A tryptophan flanked by aliphatic side chains and arginines marks a largely helical site on the target, an RNA polymerase sigma factor from Actinomycetes. Variants of a 94-residue minibinder are compared here against that site. All structures and effects on binding are computed rather than measured.

Target sequence, possibly a single domain: MTQTEPTDQELWAAVAAGDEAAFGTLFDRHSRAVYNHAFRLCGSWSVAEDITQATFLVAWRRRGTARLAHGTALPWLLVVAGNHARTEWRSARRRRALLGRLPAERGPDPADDVAGRLDDERAMGRILAAVRRLPRAEREAVALCLWSGVGYAEAAAALGVTEVAVRSRVSRARARLAALLGPDAEEEDR

Starting binder: SDGKALKSLFEKYFEIIEKYGIKPDKFKEIIEKFIKKPQEPKELFKDIFEFFKKYLKKNPKLAEEFFYLFLASLLLQIGFDEAMELYKKYKKEL

Structure prediction before any mutation:
Amino acid sequence: MTQTEPTDQELWAAVAAGDEAAFGTLFDRHSRAVYNHAFRLCGSWSVAEDITQATFLVAWRRRGTARLAHGTALPWLLVVAGNHARTEWRSARRRRALLGRLPAERGPDPADDVAGRLDDERAMGRILAAVRRLPRAEREAVALCLWSGVGYAEAAAALGVTEVAVRSRVSRARARLAALLGPDAEEEDR
Amino acid sequence: SDGKALKSLFEKYFEIIEKYGIKPDKFKEIIEKFIKKPQEPKELFKDIFEFFKKYLKKNPKLAEEFFYLFLASLLLQIGFDEAMELYKKYKKEL
Repeated sequence: MTQTEPTDQELWAAVAAGDEAAFGTLFDRHSRAVYNHAFRLCGSWSVAEDITQATFLVAWRRRGTARLAHGTALPWLLVVAGNHARTEWRSARRRRALLGRLPAERGPDPADDVAGRLDDERAMGRILAAVRRLPRAEREAVALCLWSGVGYAEAAAALGVTEVAVRSRVSRARARLAALLGPDAEEEDR
Repeated sequence: SDGKALKSLFEKYFEIIEKYGIKPDKFKEIIEKFIKKPQEPKELFKDIFEFFKKYLKKNPKLAEEFFYLFLASLLLQIGFDEAMELYKKYKKEL
């Protein structure tokens, strides 16, 4: 018997009717993409985990009312995650300033390659310093379209802007990042 | 993809080449080949890594600067997961 994977549209309809197993399938399908997107925006695997949980809580709360553009939940989930990442980024900075002598935020759960995870955060930390210099709209567009692979039409629908605006934001973001990235990117942090 | 971003990235690779006294001729050839007949980004970055590889083994400071720029280049040209996979792959090959 050949099994057919349900579409996001079919899953969302079942979730709207309160089907927790369908929601579990939706979570399994998209949680890694949401998690990685959140990390790209906040630079911390543990904060990205919190953002992912918050994102799916919003999805469950909004079941039956949120509309899926183009039959997929992912663009909408990523926009919700981006909203949480913006809030968490500011809160984390304020907490560090107030609690500077406390132990550092714990890393992601232990895995067989903890050193590899710290290297990812270090390499991405330098790149994220340059990303933080982007206007918010450009940063969000590049994370959605370039890094998460969301199509321009789908990103436009999820963001509530035109496709032309998304294309322009991505183009400018790429140019600005390329100009900012390089051996001295961290030194321009003044 | 936008040619302005690629031009800026190529300029930064040339800055590294000049800084570390590396002969630029083969790197110029890689770039000219890509400009005349664009290939997939993964093949371009494979060629870039192979050009730098012998110099990276000899100089840790160069390797650090290269891999930062290399990861940034990948992230601007391909998807995030693929970029991280290639970055880790090539860093391990060193």

The binder meets the target mainly through its helices 1, 4 and 5. Each step makes replacements in the working design, the best binder up to that point, and is judged against it.

## Step 1: Y68E

Binder Y68, in helix 4, lies against target R126, I127, L181 and G182. Its replacement by glutamate is predicted to leave binding about the same. E68 keeps only R126, now through a salt bridge that may offset the lost nonpolar contact. The working design retains tyrosine.

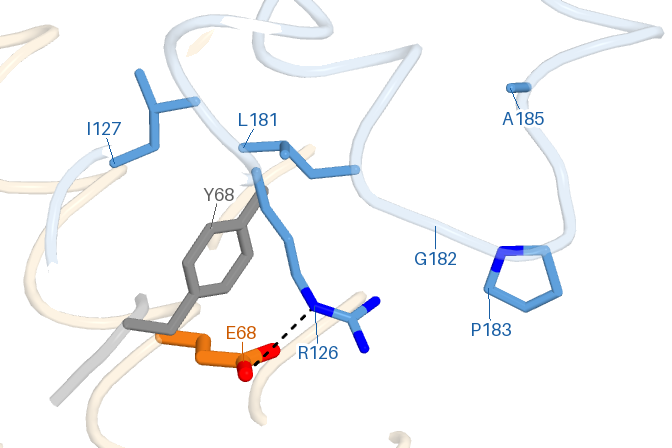
Y68E beside target R126, I127, L181 and G182, with the old side chain in gray, the new in orange and target residues in blue. Only one of the repeated predictions is pictured each time, with dashes for its possible hydrogen bonds; the text follows the consensus of the predictions, so the two can differ.

## Step 2: D2K

D2K reverses the charge of a binder loop residue that hydrogen bonds to target S171. Little change in binding is predicted, and D2 stays. The lysine rests on target R174, where any benefit from contact may be cancelled by the nearness of like charges.

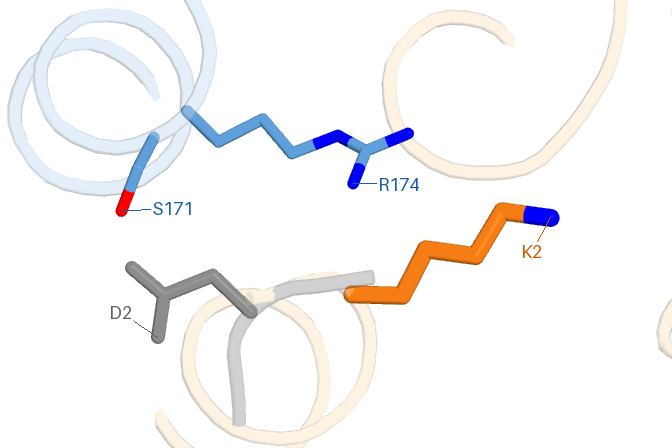
D2K with target S171 and R174.

## Step 3: S8I

In binder helix 1, isoleucine replaces a serine that touches target A178. This is predicted to strengthen binding, and I8 enters the working design. It reaches target A175 as well as A178, and these alanines probably favor a larger, nonpolar partner. Among other shifts, binder D2 exchanges its bond to target S171 for a salt bridge with R174.

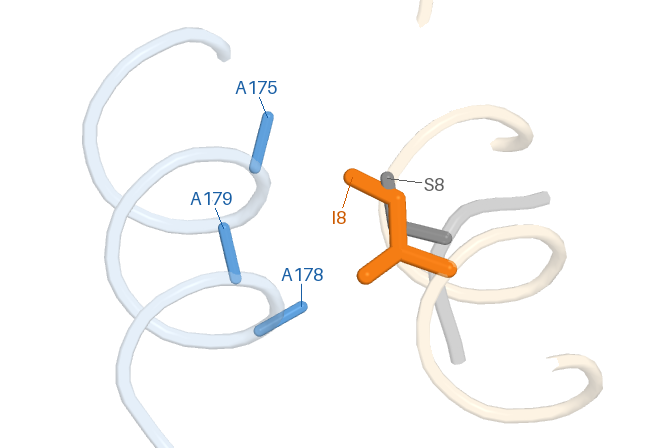
S8I with target A175, A178 and A179.

## Step 4: E15K

Farther along helix 1, binder E15 has no lasting contact with the target. Lysine here is predicted to strengthen binding and is carried forward. K15 forms a salt bridge with target D184, while binder K12 gains a hydrogen bond to the backbone of target A178. A positive charge plausibly suits the target's acidic tail better than a negative one.

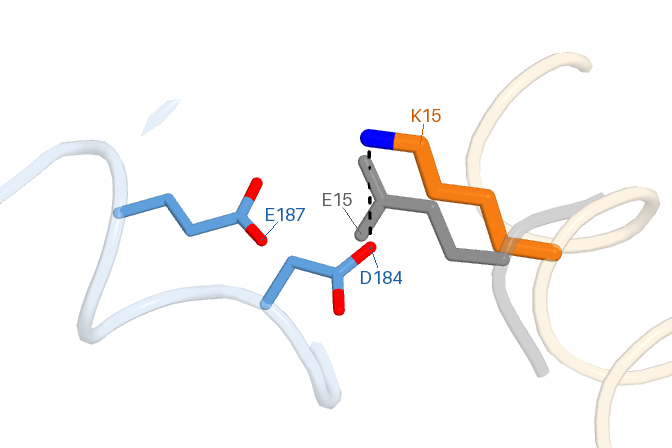
E15K with target D184 and E187.

## Step 5: A5E

Binder A5, in helix 1, sits against target R174. The change to glutamate is predicted to weaken binding, so alanine remains. E5 preserves the contact and adds a salt bridge to R174, which leaves the loss unexplained by contacts alone. Stripping water from the carboxylate may cost more than the pairing returns.

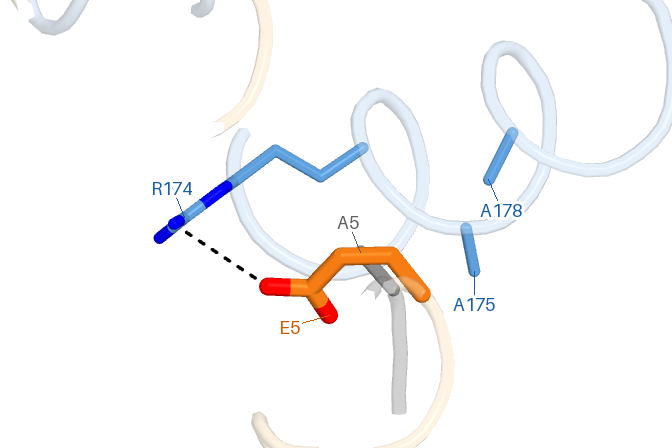
A5E with target R174, A175 and A178.

## Step 6: F80I

F80I alters the binder helix 5 residue whose ring meets target R40, M124 and the site's tryptophan, W147. The replacement is predicted to weaken binding and is dropped. Isoleucine still touches R40 and W147 but misses M124, suggesting that the longer, flat ring is needed to span this surface.

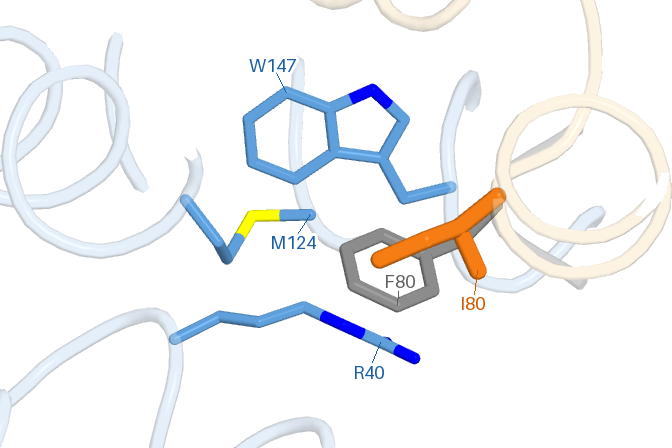
F80I with target R40, M124 and W147.

## Step 7: A72G/L76I

Both replacements fall in binder helix 4. A72 contacts target I127 and L181, while L76 lies against target R174, L177 and A178 and hydrogen bonds to R174 through its backbone. Together the replacements are predicted to strengthen binding, and both join the working design.

G72 only grazes the alanine's partners, whereas I76 keeps all those of the leucine. Elsewhere, binder I8 gains target A179, binder Y87 moves from target D120 to A123, and binder K88 pairs with D120, although some other contacts lapse. The helix may settle differently against the target, but neither replacement can be credited alone.

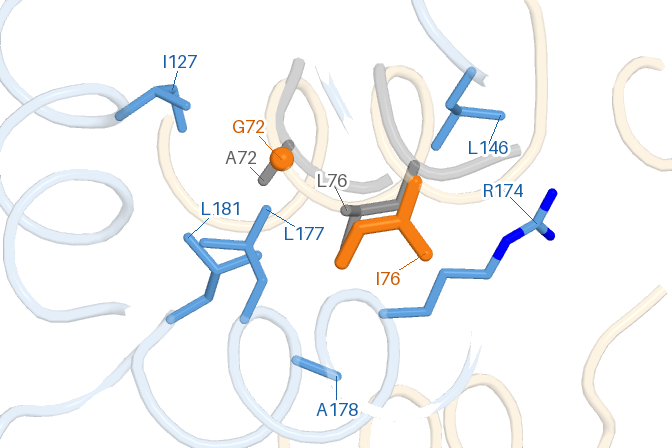
A72G/L76I with target I127, R174, L177, A178 and L181.

## Step 8: I16R

Arginine takes the place of binder I16, a helix 1 residue resting on target P183. It is predicted to weaken binding greatly, and I16 is kept. R16 finds no stable partner on the target. Losing nonpolar cover for the proline probably contributes, though it may not explain so large an effect.

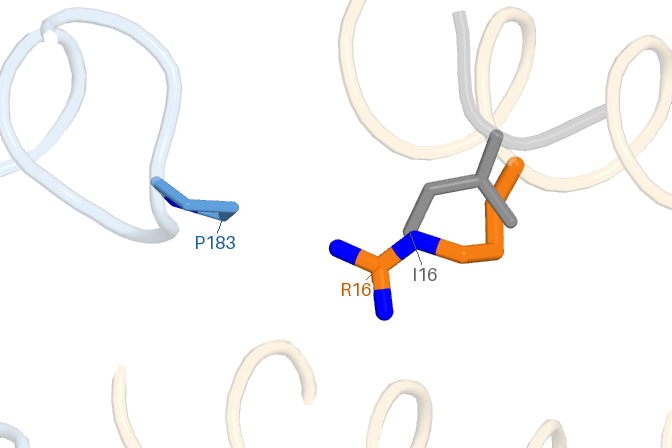
I16R with target P183.

## Step 9: L75R

Binder L75, in helix 4, nestles among target M124, I127 and W147, and its backbone hydrogen bonds to W147. With arginine here, binding is predicted to weaken sharply, so the variant is set aside. The binder is modelled in a different orientation, with R75 forming salt bridges to target D50 and E88. The original hydrophobic pocket apparently cannot accommodate the charge.

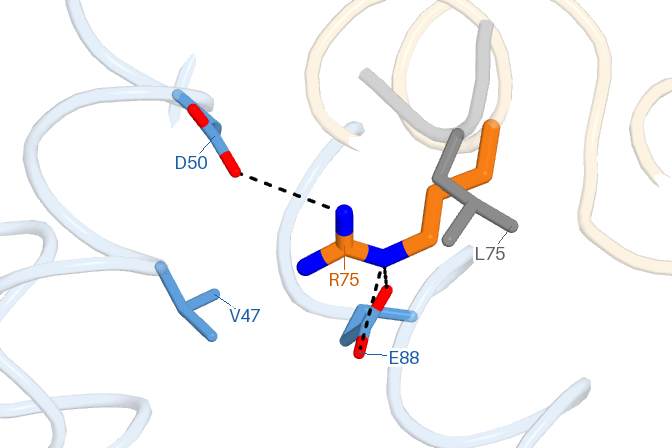
L75R with target V47, D50 and E88, the old binder being laid onto the new pose.

## Step 10: G72I

G72I places a branched side chain where binder helix 4 only brushes target I127 and L181. It is predicted to weaken binding, and glycine stays. I72 does contact L181, but binder K12, Y68 and L75 lose target L181, I127 and M124, respectively. The added bulk likely holds its neighbors away from the target.

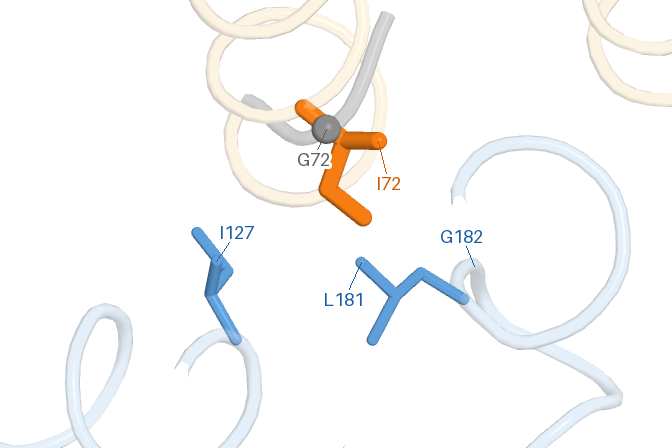
G72I with target I127, L181 and G182.

## Step 11: I76D

Binder I76 covers target R174, L177 and A178, with a backbone hydrogen bond to R174. Aspartate at this position is predicted to weaken binding severely and is not adopted. The variant cannot be placed reliably on the target, so its contacts are unknown. Burying a carboxylate beside L177 and A178 is probably costly, even with an arginine nearby.

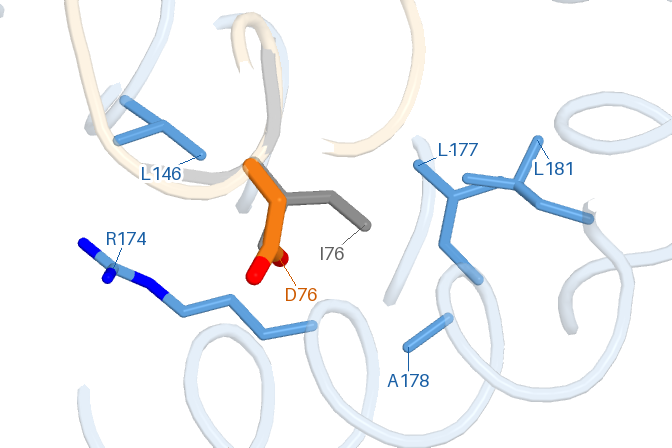
I76D laid onto the earlier design's pose, with target L146, R174, L177, A178 and L181.

## Step 12: L75W

Tryptophan replaces binder L75 amid target M124, I127 and W147. This replacement is predicted to weaken binding, leaving leucine in the working design. W75 retains I127, W147 and the backbone hydrogen bond, and reaches target L128 and V131, but it loses M124. Binder Y87 also parts from target A123. The large ring seems to fit the pocket less well despite its greater reach.

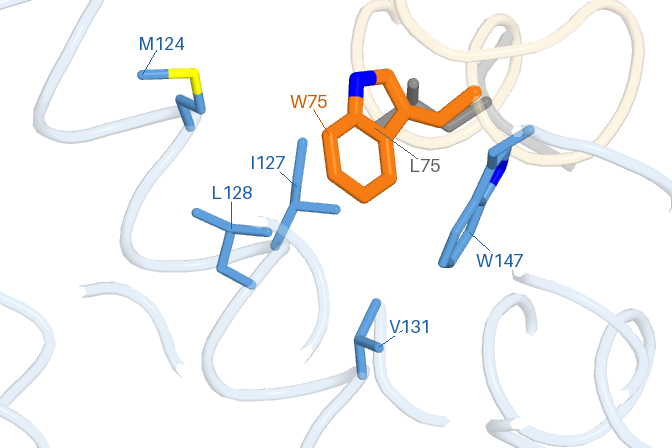
L75W with target M124, I127, L128, V131 and W147.

## Step 13: A5K/K15E

In binder helix 1, A5 touches target R174, while K15 has no persistent partner in the current model of the working design. A5K/K15E is predicted to weaken binding markedly, and neither replacement is kept. K5 contacts target R174 and A175, and E15 contacts target P183. Each may meet a like charge, at R174 and in the acidic tail respectively. Step 4 suggests that K15E bears part of the cost, but the shares cannot be separated.

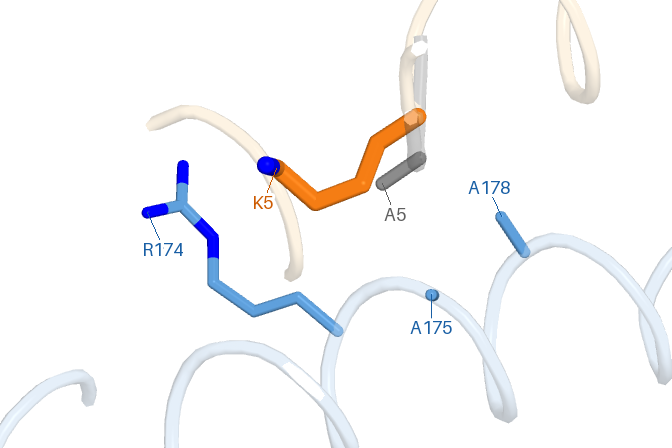
A5K with target R174, A175 and A178.

## Step 14: L69S/F80V

This step shortens binder L69, which meets target L181 from helix 4, and binder F80, which now spans target F39, R40, M124 and W147. The pair is predicted to weaken binding greatly and is discarded. No dependable arrangement of the complex emerges. Loss of hydrophobic surface is the likely cause, consistent with F80I, although neither replacement is tested alone.

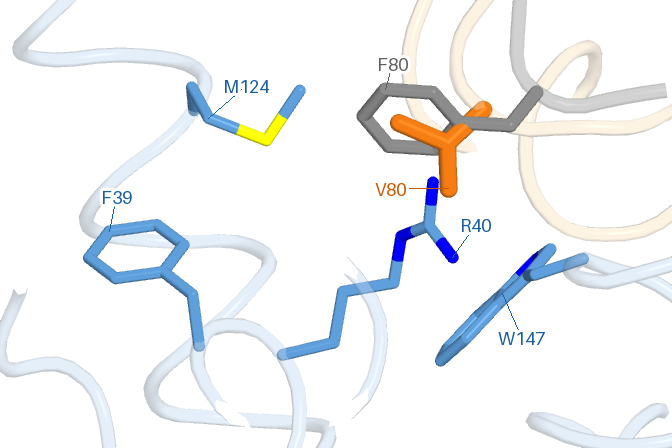
F80V with target F39, R40, M124 and W147.

## Step 15: K19M

Binder K19, in helix 1, makes no sustained contact with the target. Exchanging it for methionine is predicted to strengthen binding, and the working design takes up M19. The new side chain lies against target P183, and binder E65 gains a salt bridge with target R126. A flexible, nonpolar chain probably suits the proline ring better than a charged one does.

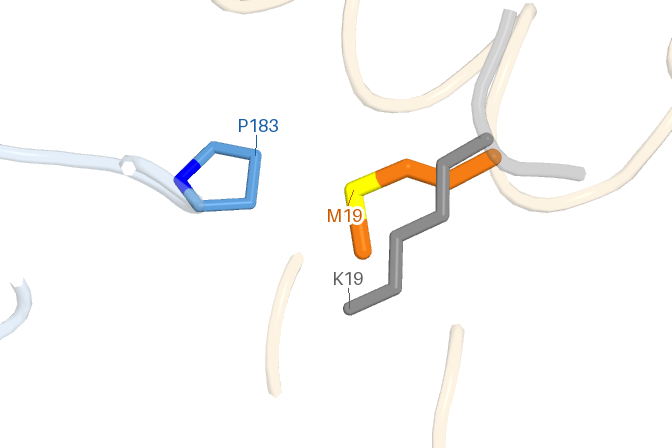
K19M with target P183.

## Step 16: K12L

From helix 1, binder K12 touches target A179 and L181 and hydrogen bonds to their backbone. With leucine in its place, predicted binding is essentially unchanged, so K12 is retained. L12 contacts target L181 and G182 without those bonds, and binder K15 and I16 lose touch with target P183. Nonpolar contact may make up the difference.

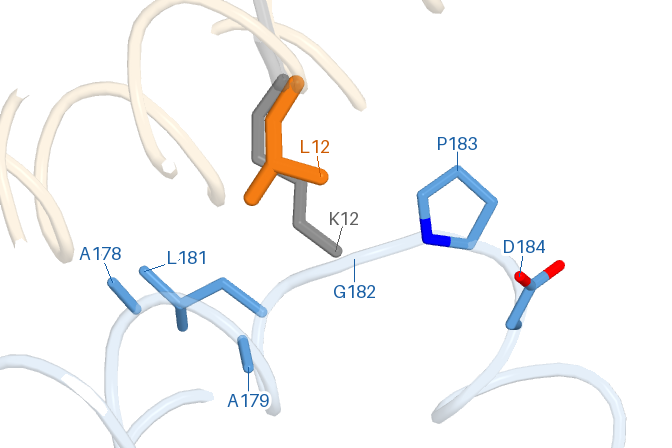
K12L with target A179, L181, G182 and P183.

## Step 17: L75T

L75T puts a smaller, polar residue where the binder's leucine meets target M124, I127 and W147. Binding is predicted to weaken, and leucine is kept. T75 holds W147 and the backbone hydrogen bond but reaches neither M124 nor I127, probably leaving the pocket underfilled. Helix 5 contacts also shift, and binder D81 loses its salt bridge with target R40.

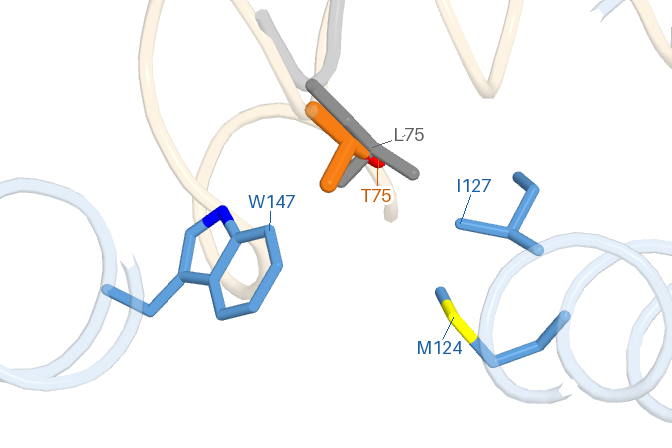
L75T with target M124, I127 and W147.

## Step 18: A5M

Methionine replaces binder A5 next to target R174. It is predicted neither to strengthen nor to weaken binding appreciably, and alanine stays. M5 still touches only R174, so its extra length appears to find no additional surface to cover.

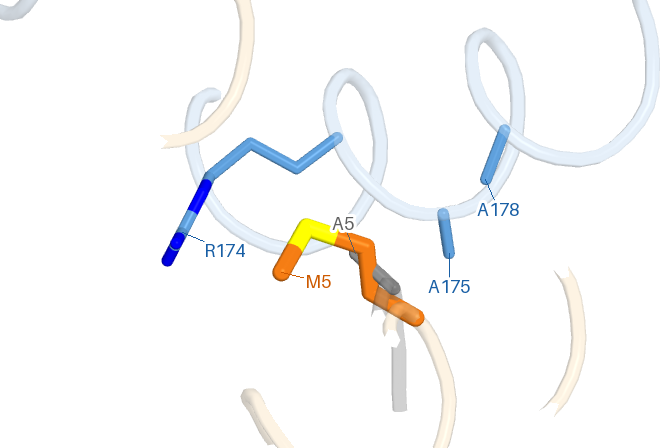
A5M with target R174, A175 and A178.

## The resulting design and the preferences of the site

The best design overall carries S8I/E15K/K19M/A72G/L76I. Its interface is modelled with confidence, and it is predicted to bind far more strongly than the starting binder.

Final binder: SDGKALKILFEKYFKIIEMYGIKPDKFKEIIEKFIKKPQEPKELFKDIFEFFKKYLKKNPKLAEEFFYLFLGSLLIQIGFDEAMELYKKYKKEL

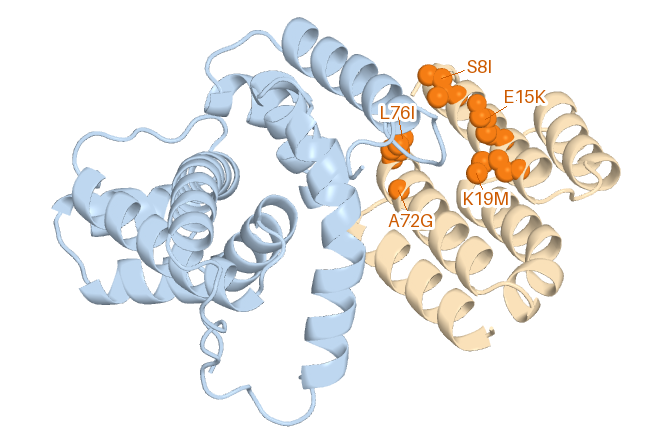
The whole final complex, with the target in pale blue, the binder in pale orange and side chains that differ from the start as orange spheres.

The predictions favor a closely fitted hydrophobic core on binder helices 4 and 5. Position 75 does best with leucine against target M124, I127 and W147, ahead of threonine and tryptophan and far ahead of arginine. Binder position 80 favors phenylalanine across target F39, R40, M124 and W147. Binder position 76 suits an aliphatic residue against target L177 and A178, with isoleucine favored in combination with glycine at binder position 72.

Along helix 1, the predictions favor nonpolar side chains at position 8, facing the target's alanines, and at 16 and 19, facing target P183. Lysine is preferred to glutamate at binder position 15. Binder E65, D81 and K88 form salt bridges with target R126, R40 and D120, respectively, though none of these binder residues is varied here. D2K, A5M, K12L and Y68E are tolerated without predicted gain.

The changes to avoid in the binder, according to the predictions, are arginine at 16 or 75, aspartate at 76, bulk at 72 and a smaller aliphatic residue at 80. Glutamate at 5 is also disfavored despite its salt bridge, so a nearby opposite charge is not reason enough to give up a well-fitted nonpolar contact.